# Shaping a nanobody against a Paraburkholderia acetyltransferase domain

The starting design was a 124-residue nanobody that laid its long CDR3 loop against an N-acetyltransferase domain-containing protein from Paraburkholderia. Binding effects and structures here were predicted by computation, not measured in experiments.

Target sequence: MPIRKAVAADLTGIQNLLLANGLPAQDVSGALIEGFLVAEDARGTIVGSGGLEQLGSSVLLRSLAVTPELRGTGIARELVAQLECHARSLGRQEIWLLTATAERFFERVGYERVSRDEAPREVRLCRQFAALCPATAACMRKRLPPNPLPDADGRLESS

Starting nanobody: EVQLVESGGGLVQPGGSLRLSCAASGRTSSPSVMGWYRQAPGKGRELVAGISTIDGFTGYADSVKGRFTISRDNAKNTLYLQMNSLRPEDTAVYYCAFKRYESYVALGPGYEYWGQGTLVTVSS

The predicted pose of the binder on its target:
Amino acid sequence: MPIRKAVAADLTGIQNLLLANGLPAQDVSGALIEGFLVAEDARGTIVGSGGLEQLGSSVLLRSLAVTPELRGTGIARELVAQLECHARSLGRQEIWLLTATAERFFERVGYERVSRDEAPREVRLCRQFAALCPATAACMRKRLPPNPLPDADGRLESS
Amino acid sequence: EVQLVESGGGLVQPGGSLRLSCAASGRTSSPSVMGWYRQAPGKGRELVAGISTIDGFTGYADSVKGRFTISRDNAKNTLYLQMNSLRPEDTAVYYCAFKRYESYVALGPGYEYWGQGTLVTVSS
């Protein structure tokens, strides 16, 4: 399943994917999706999405959804891996998220549950933490390894 | 628990209109997303329209955009689907669905509660 950067024309497809998965789409704007990736099927239908929201020096993983028919096929794991690669390329040391239903998935890919009070101030004050998510949603964090320096040929190795 | 009861289906000629209703009851006070799905004979169930109960944001399948309007009456706890300019391909059983608000990351089962469906037939 090809994964690519979202473009402005994807906005409606992303919003519909989120609504079809029972997720709010109220603050998903054209500007916000500049930080999104999408997975497409062979017909060009958006079947997966995920994004990073930059909050000062912090980053929030958000709007991760995969069409139910394609769950368990590795699309979510690949979306997360590519978003993490992007966060590392921006020099981010950690990724934050809230989830009510995907805690086990994120534990398997290296996130840990932490108290919301441990989140940086800009993360705690964002709309997702302050207003939109239930207080019972798990707050999770993953520390990212430093981005390795490119070698003399300019090729970046990642693992 | 959430219970959903659809109504308003029936037989209509092409170009006609119908309004579907979905009365929701039970533990519906928490933030949620509601939607209309349909299933035509021999086909899978597909999203028609969805609405967030927090701010009323709406989304539509491309096949119905501009013809159908989803809305909600918070006082009656009732979801509506106004269907205009109906076509034979809109013939289906229409289902109301309800999902509690997620934290922007959801890899769970999708919508949690479904109604029994109401049949819409569009034919001459």

Numbering runs sequentially along each chain, without an antibody scheme. In CDR3, Tyr104 and Ala106 made backbone hydrogen bonds with the target's Ser63–Leu64 segment, while Val105 and Leu107 rested against target Phe106 and Phe105, respectively. CDR1, CDR2 and the framework covered the target from Gln15 to Gln26. Each mutant was built on, and compared with, the best design so far: the incumbent.

## The middle of CDR3

Y104G was predicted to be beneficial and became the incumbent. The tyrosine had leaned on target Arg62 and Gln128 and formed backbone hydrogen bonds with Ser63 and Leu64, whereas glycine kept only the Ser63 bond. Lost contacts do not explain a gain, but a small, flexible residue may have let the loop sit with less strain.

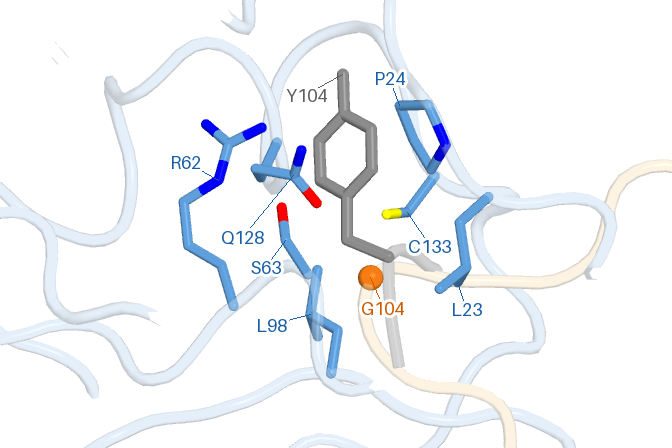
Y104G near target Arg62, Ser63 and Gln128, with the old side chain gray, the new one orange and target residues blue. Each close-up shows one of several predicted models, with close polar atoms joined by dashes; only those that persist from model to model count as bonds in the text.

Next door, S103I was predicted to be neutral and was not kept. Serine had touched target Thr99 and Ala100; isoleucine gave up Ala100 and reached Leu132, Cys133 and Pro134. There was evidently room for a branched hydrophobic group, but no clear reward.

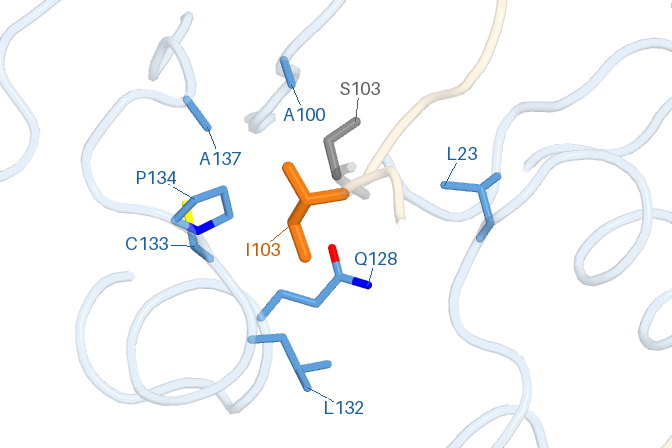
S103I beside target Ala100, Leu132, Cys133 and Pro134.

G108P also left predicted affinity about level, so the incumbent stayed. Glycine's backbone had hydrogen-bonded to target Arg71, which proline only grazed. New contacts from binder Pro109 to Arg71 and from Ala106 to target Asn21 may have compensated.

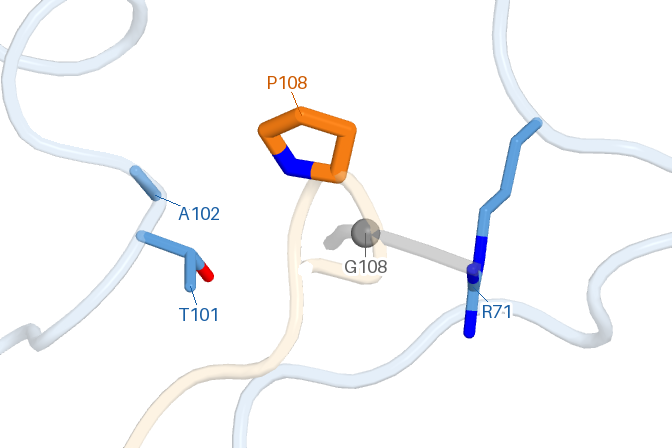
G108P with target Arg71, Thr101 and Ala102.

## Around the target's Leu19–Gln26 stretch

With V33T in CDR1 and S52T in CDR2, predicted affinity increased greatly, and both were carried forward. Thr33 lay against target Gly22, as valine had. Thr52 reached target Gln26, where serine had made no lasting contact, and binder Asp55 gained a salt bridge to target Arg127. Threonine's extra methyl may have helped seat CDR2, though neither mutation was tested alone.

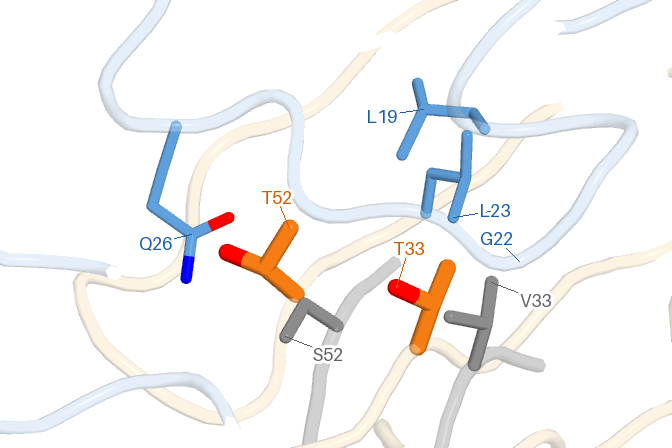
V33T and S52T near target Leu19, Gly22 and Gln26.

The CDR3 mutant Y101W was predicted to bind worse. Tyrosine had covered target Gly22, Leu23, Pro24 and Leu132 while hydrogen-bonding to Gln26. Tryptophan lost that bond and the Gly22 and Leu23 contacts, and binder Thr52 came off Gln26. The site seemed better suited to a smaller ring tipped with a hydroxyl.

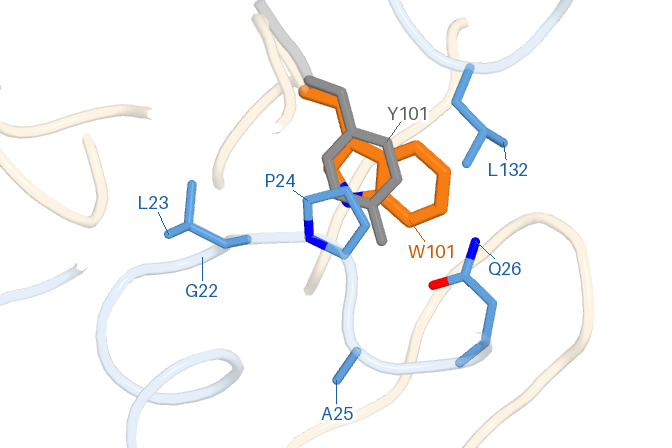
Y101W among target Gly22, Leu23, Pro24, Gln26 and Leu132.

Pairing T33V with G50F in CDR2 was far inferior by the score. The complex could no longer be modelled with confidence, so the new contacts are unknown. Valine had already sat at position 33 in the starting design, so suspicion falls on the phenylalanine: Gly50 had just brushed target Leu19, perhaps leaving no space for a ring.

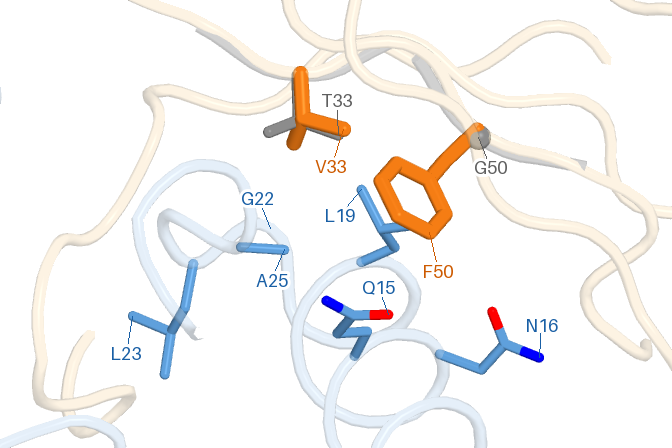
T33V and G50F laid onto the earlier design's pose, near target Asn16, Leu19 and Gly22.

F57N, also in CDR2, sharply lowered predicted affinity. Phenylalanine had spanned target Gln15, Leu19, Ala25 and Gln26, but asparagine reached only Gln26. A short polar amide probably could not cover the hydrophobic surface of Leu19 and Ala25.

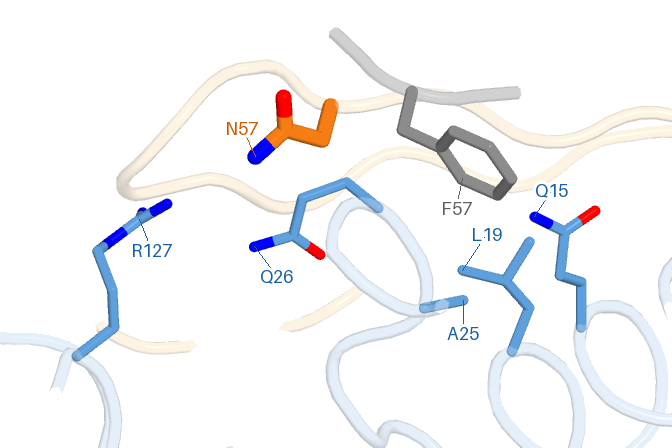
F57N facing target Gln15, Leu19, Ala25 and Gln26.

G50L together with the CDR3 mutation P109E was predicted to be strongly deleterious. Gly50 and Pro109 had only skimmed target Leu19 and Arg71, respectively, and the mutant gave no reliable pose. Crowding at position 50 again seemed plausible, although losing proline's rigidity could also have mattered.

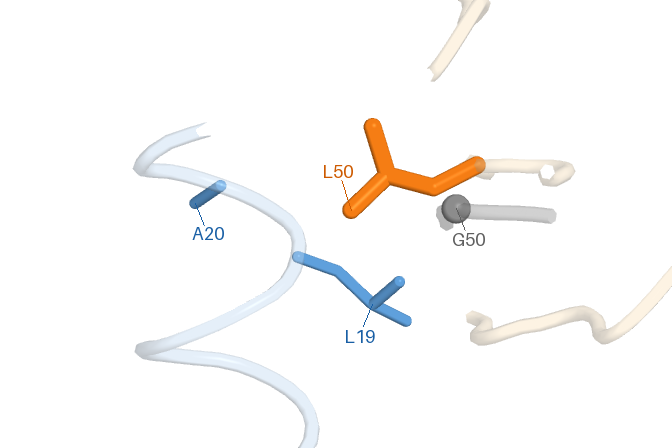
G50L beside target Leu19 and Ala20.

## The flanks of CDR3 and the tip of CDR2

Y111D, late in CDR3, was predicted to bind much better and became the incumbent. Tyrosine had lain across target Leu19, Ala20 and Gly22, hydrogen-bonding to the Leu19 backbone; aspartate made no persistent target contact. Meanwhile, binder Lys99 took over from Tyr37 in hydrogen-bonding to the backbone of target Ala20. Removing the ring may have let its neighbors settle, though the contacts hardly account for so large a gain.

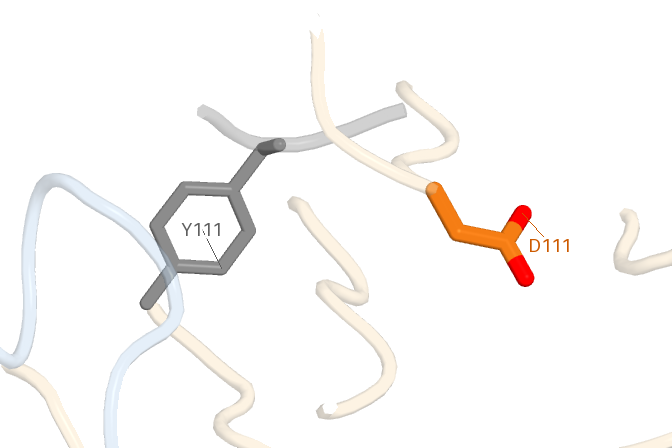
Y111D, with the old binder laid onto the new pose and no target residue close enough to draw.

Predicted affinity decreased with the CDR2 pair T52S and I54G. Ser52 hydrogen-bonded to target Gln26, but Gly54 lost both isoleucine's contact with target Leu132 and its backbone bond to Gln26. The salt bridge from binder Asp55 to Arg127 also disappeared, suggesting that the smaller residues held the loop less firmly.

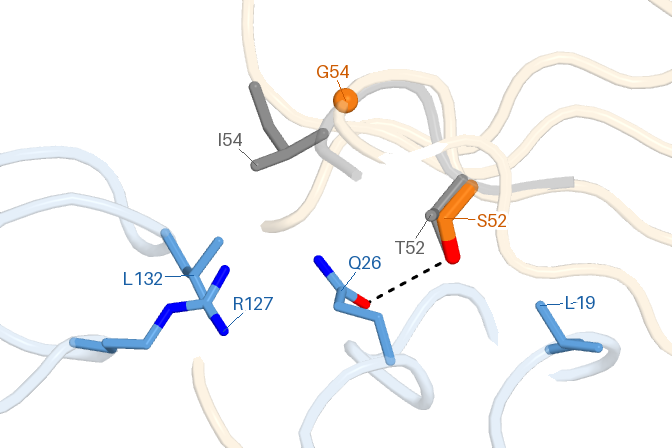
T52S and I54G near target Gln26, Arg127 and Leu132.

The CDR3 double mutant E102P and S103E scored far below the incumbent. Position 102 moved from target Ala100 to Leu23, while Glu103 formed a backbone bond with Ala100 and touched Cys133. Binder Val105 gained hydrogen bonds, but CDR2 lost the Arg127 salt bridge and its Thr52 and Ile54 links to Gln26. Reshaping one loop may have unseated the other.

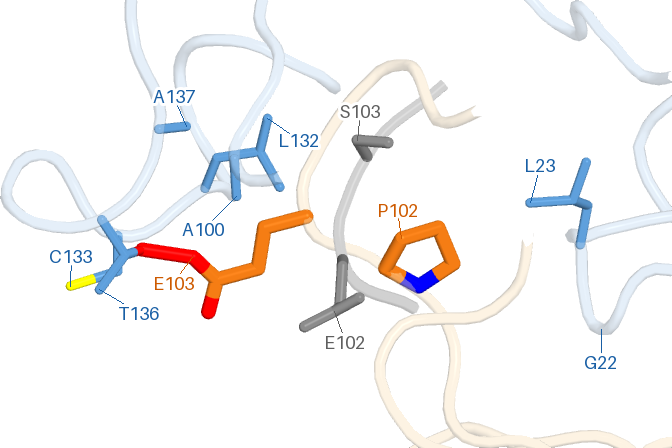
E102P and S103E near target Leu23, Ala100 and Cys133.

For E102F alone, predicted affinity was lower. Phenylalanine kept glutamate's contact with target Ala100 and added Thr101, yet hydrogen bonds from binder Gly104 to target Leu64 and from Ile54 to Gln26 vanished. The ring perhaps gained surface at the expense of backbone alignment.

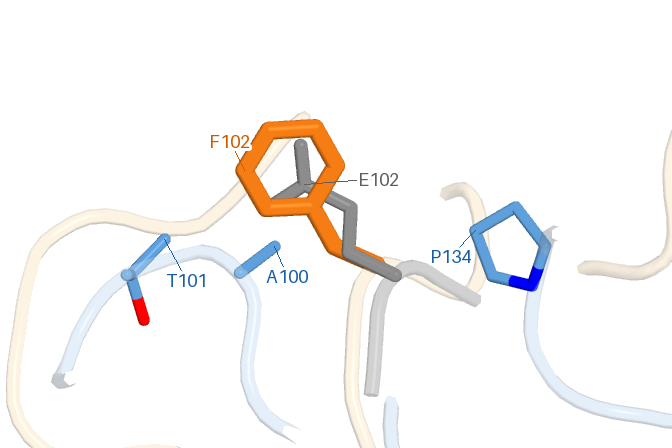
E102F beside target Ala100, Thr101 and Pro134.

## Hydrophobic contacts and their neighbors

F57R was predicted to bind much worse. Arginine hydrogen-bonded to the backbone of target Gln26 but abandoned the ring's contacts with Gln15, Leu19 and Ala25. As with asparagine, a polar group appeared to be a poor substitute for a broad nonpolar face.

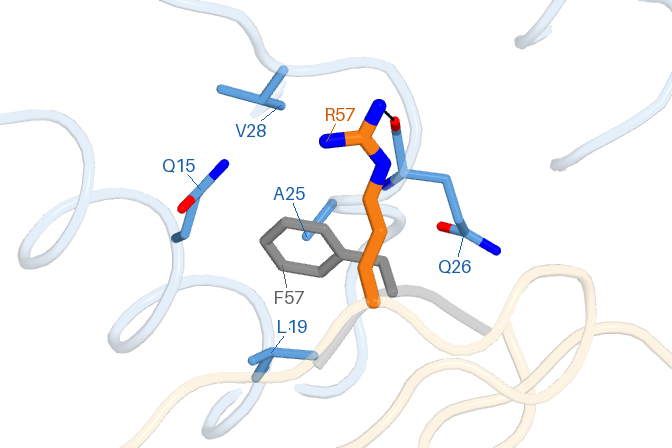
F57R facing target Gln15, Leu19, Ala25 and Gln26.

Combining G50F with L107D caused a steep fall in predicted affinity, and no trustworthy pose emerged. Leu107 had nestled among target Leu64, Val66, Ala76, Ala102 and Phe105, where burying a charge should be costly. However, both earlier mutants that enlarged Gly50 had fared similarly, so the aspartate's share is unknown.

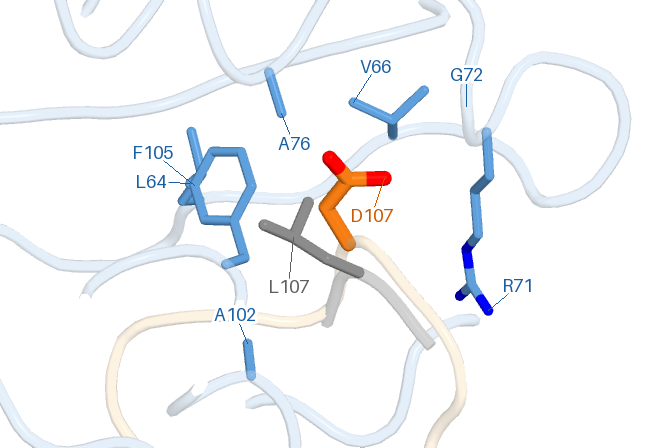
L107D amid target Leu64, Val66, Ala76, Ala102 and Phe105.

I54Y with G104M was inferior by the score. Tyr54 touched target Arg127 and Leu132 but lacked isoleucine's backbone bond to Gln26. In this incumbent, Gly104 made backbone bonds with target Ser63, Leu64 and Leu98; methionine dropped the Leu64 bond while reaching Leu60, Arg62, Leu97, Leu98 and Gln128. Either larger side chain may have pushed its backbone out of line.

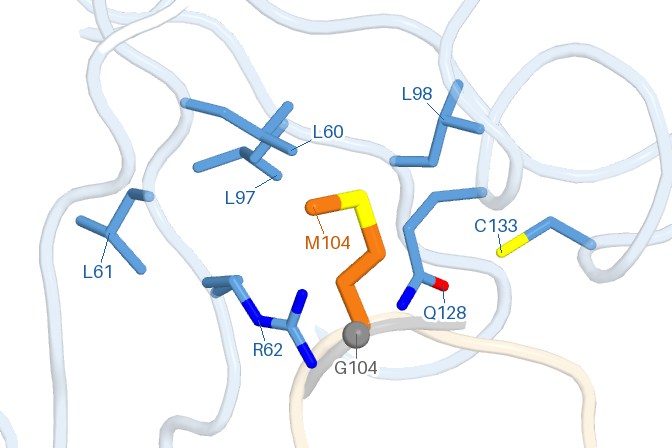
G104M among target Leu60, Arg62, Leu97, Leu98 and Gln128.

D55M with S103G was predicted to be highly deleterious. Methionine could not form aspartate's salt bridge and merely grazed target Arg127. Glycine traded serine's contacts with target Thr99 and Ala100 for faint ones, and binder Ala106 lost its backbone bond to target Val66. The missing charge, a floppier CDR3, or both could have been responsible.

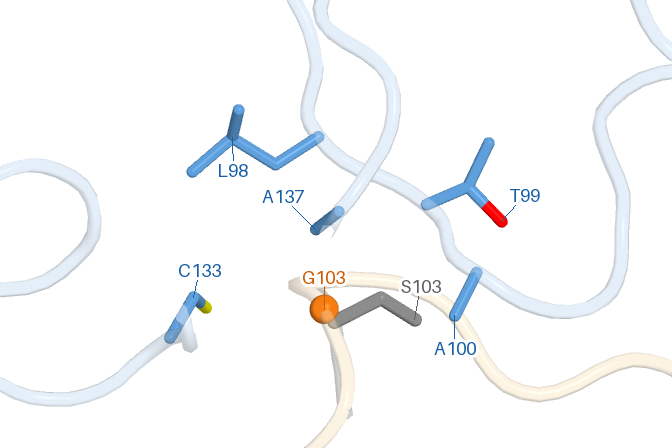
S103G near target Thr99, Ala100 and Cys133.

## The whole interface

The best design overall carried V33T, S52T, Y104G and Y111D. It was predicted to bind far better than the start, with a confidently modelled interface.

Final nanobody: EVQLVESGGGLVQPGGSLRLSCAASGRTSSPSTMGWYRQAPGKGRELVAGITTIDGFTGYADSVKGRFTISRDNAKNTLYLQMNSLRPEDTAVYYCAFKRYESGVALGPGDEYWGQGTLVTVSS

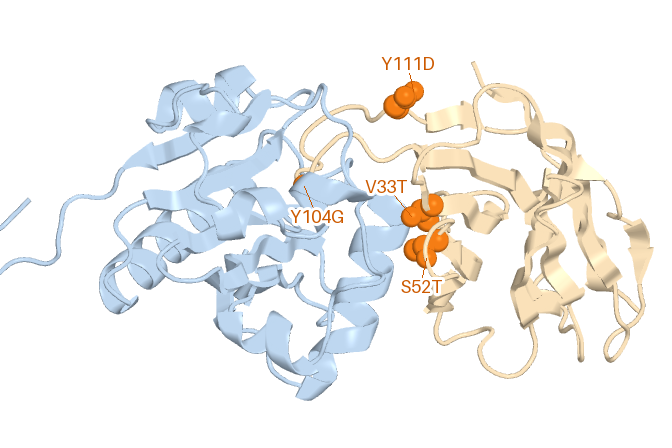
The final complex, with the target pale blue, the binder pale orange and side chains that differ from the start as orange spheres.

The predictions favor a CDR3 whose backbone, at Gly104 and Ala106, pairs with target Ser63, Leu64, Val66 and Leu98, while hydrophobic Val105 and Leu107 meet target Phe106 and Phe105. Along the target's Gln15–Gln26 stretch, they favor phenylalanine at binder position 57 and tyrosine at 101, with short, acidic Asp111 staying clear of the surface. With less certainty, since these positions changed only in pairs, they favor threonines at 33 and 52, isoleucine at 54 against target Leu132, and aspartate at 55 opposite target Arg127.

The predictions argue against polar replacements for Phe57, tryptophan at 101, phenylalanine at 102 and probably bulk at 50 or 104. Above all, they disfavor extra side-chain contact that comes at the cost of the loops' backbone hydrogen bonds.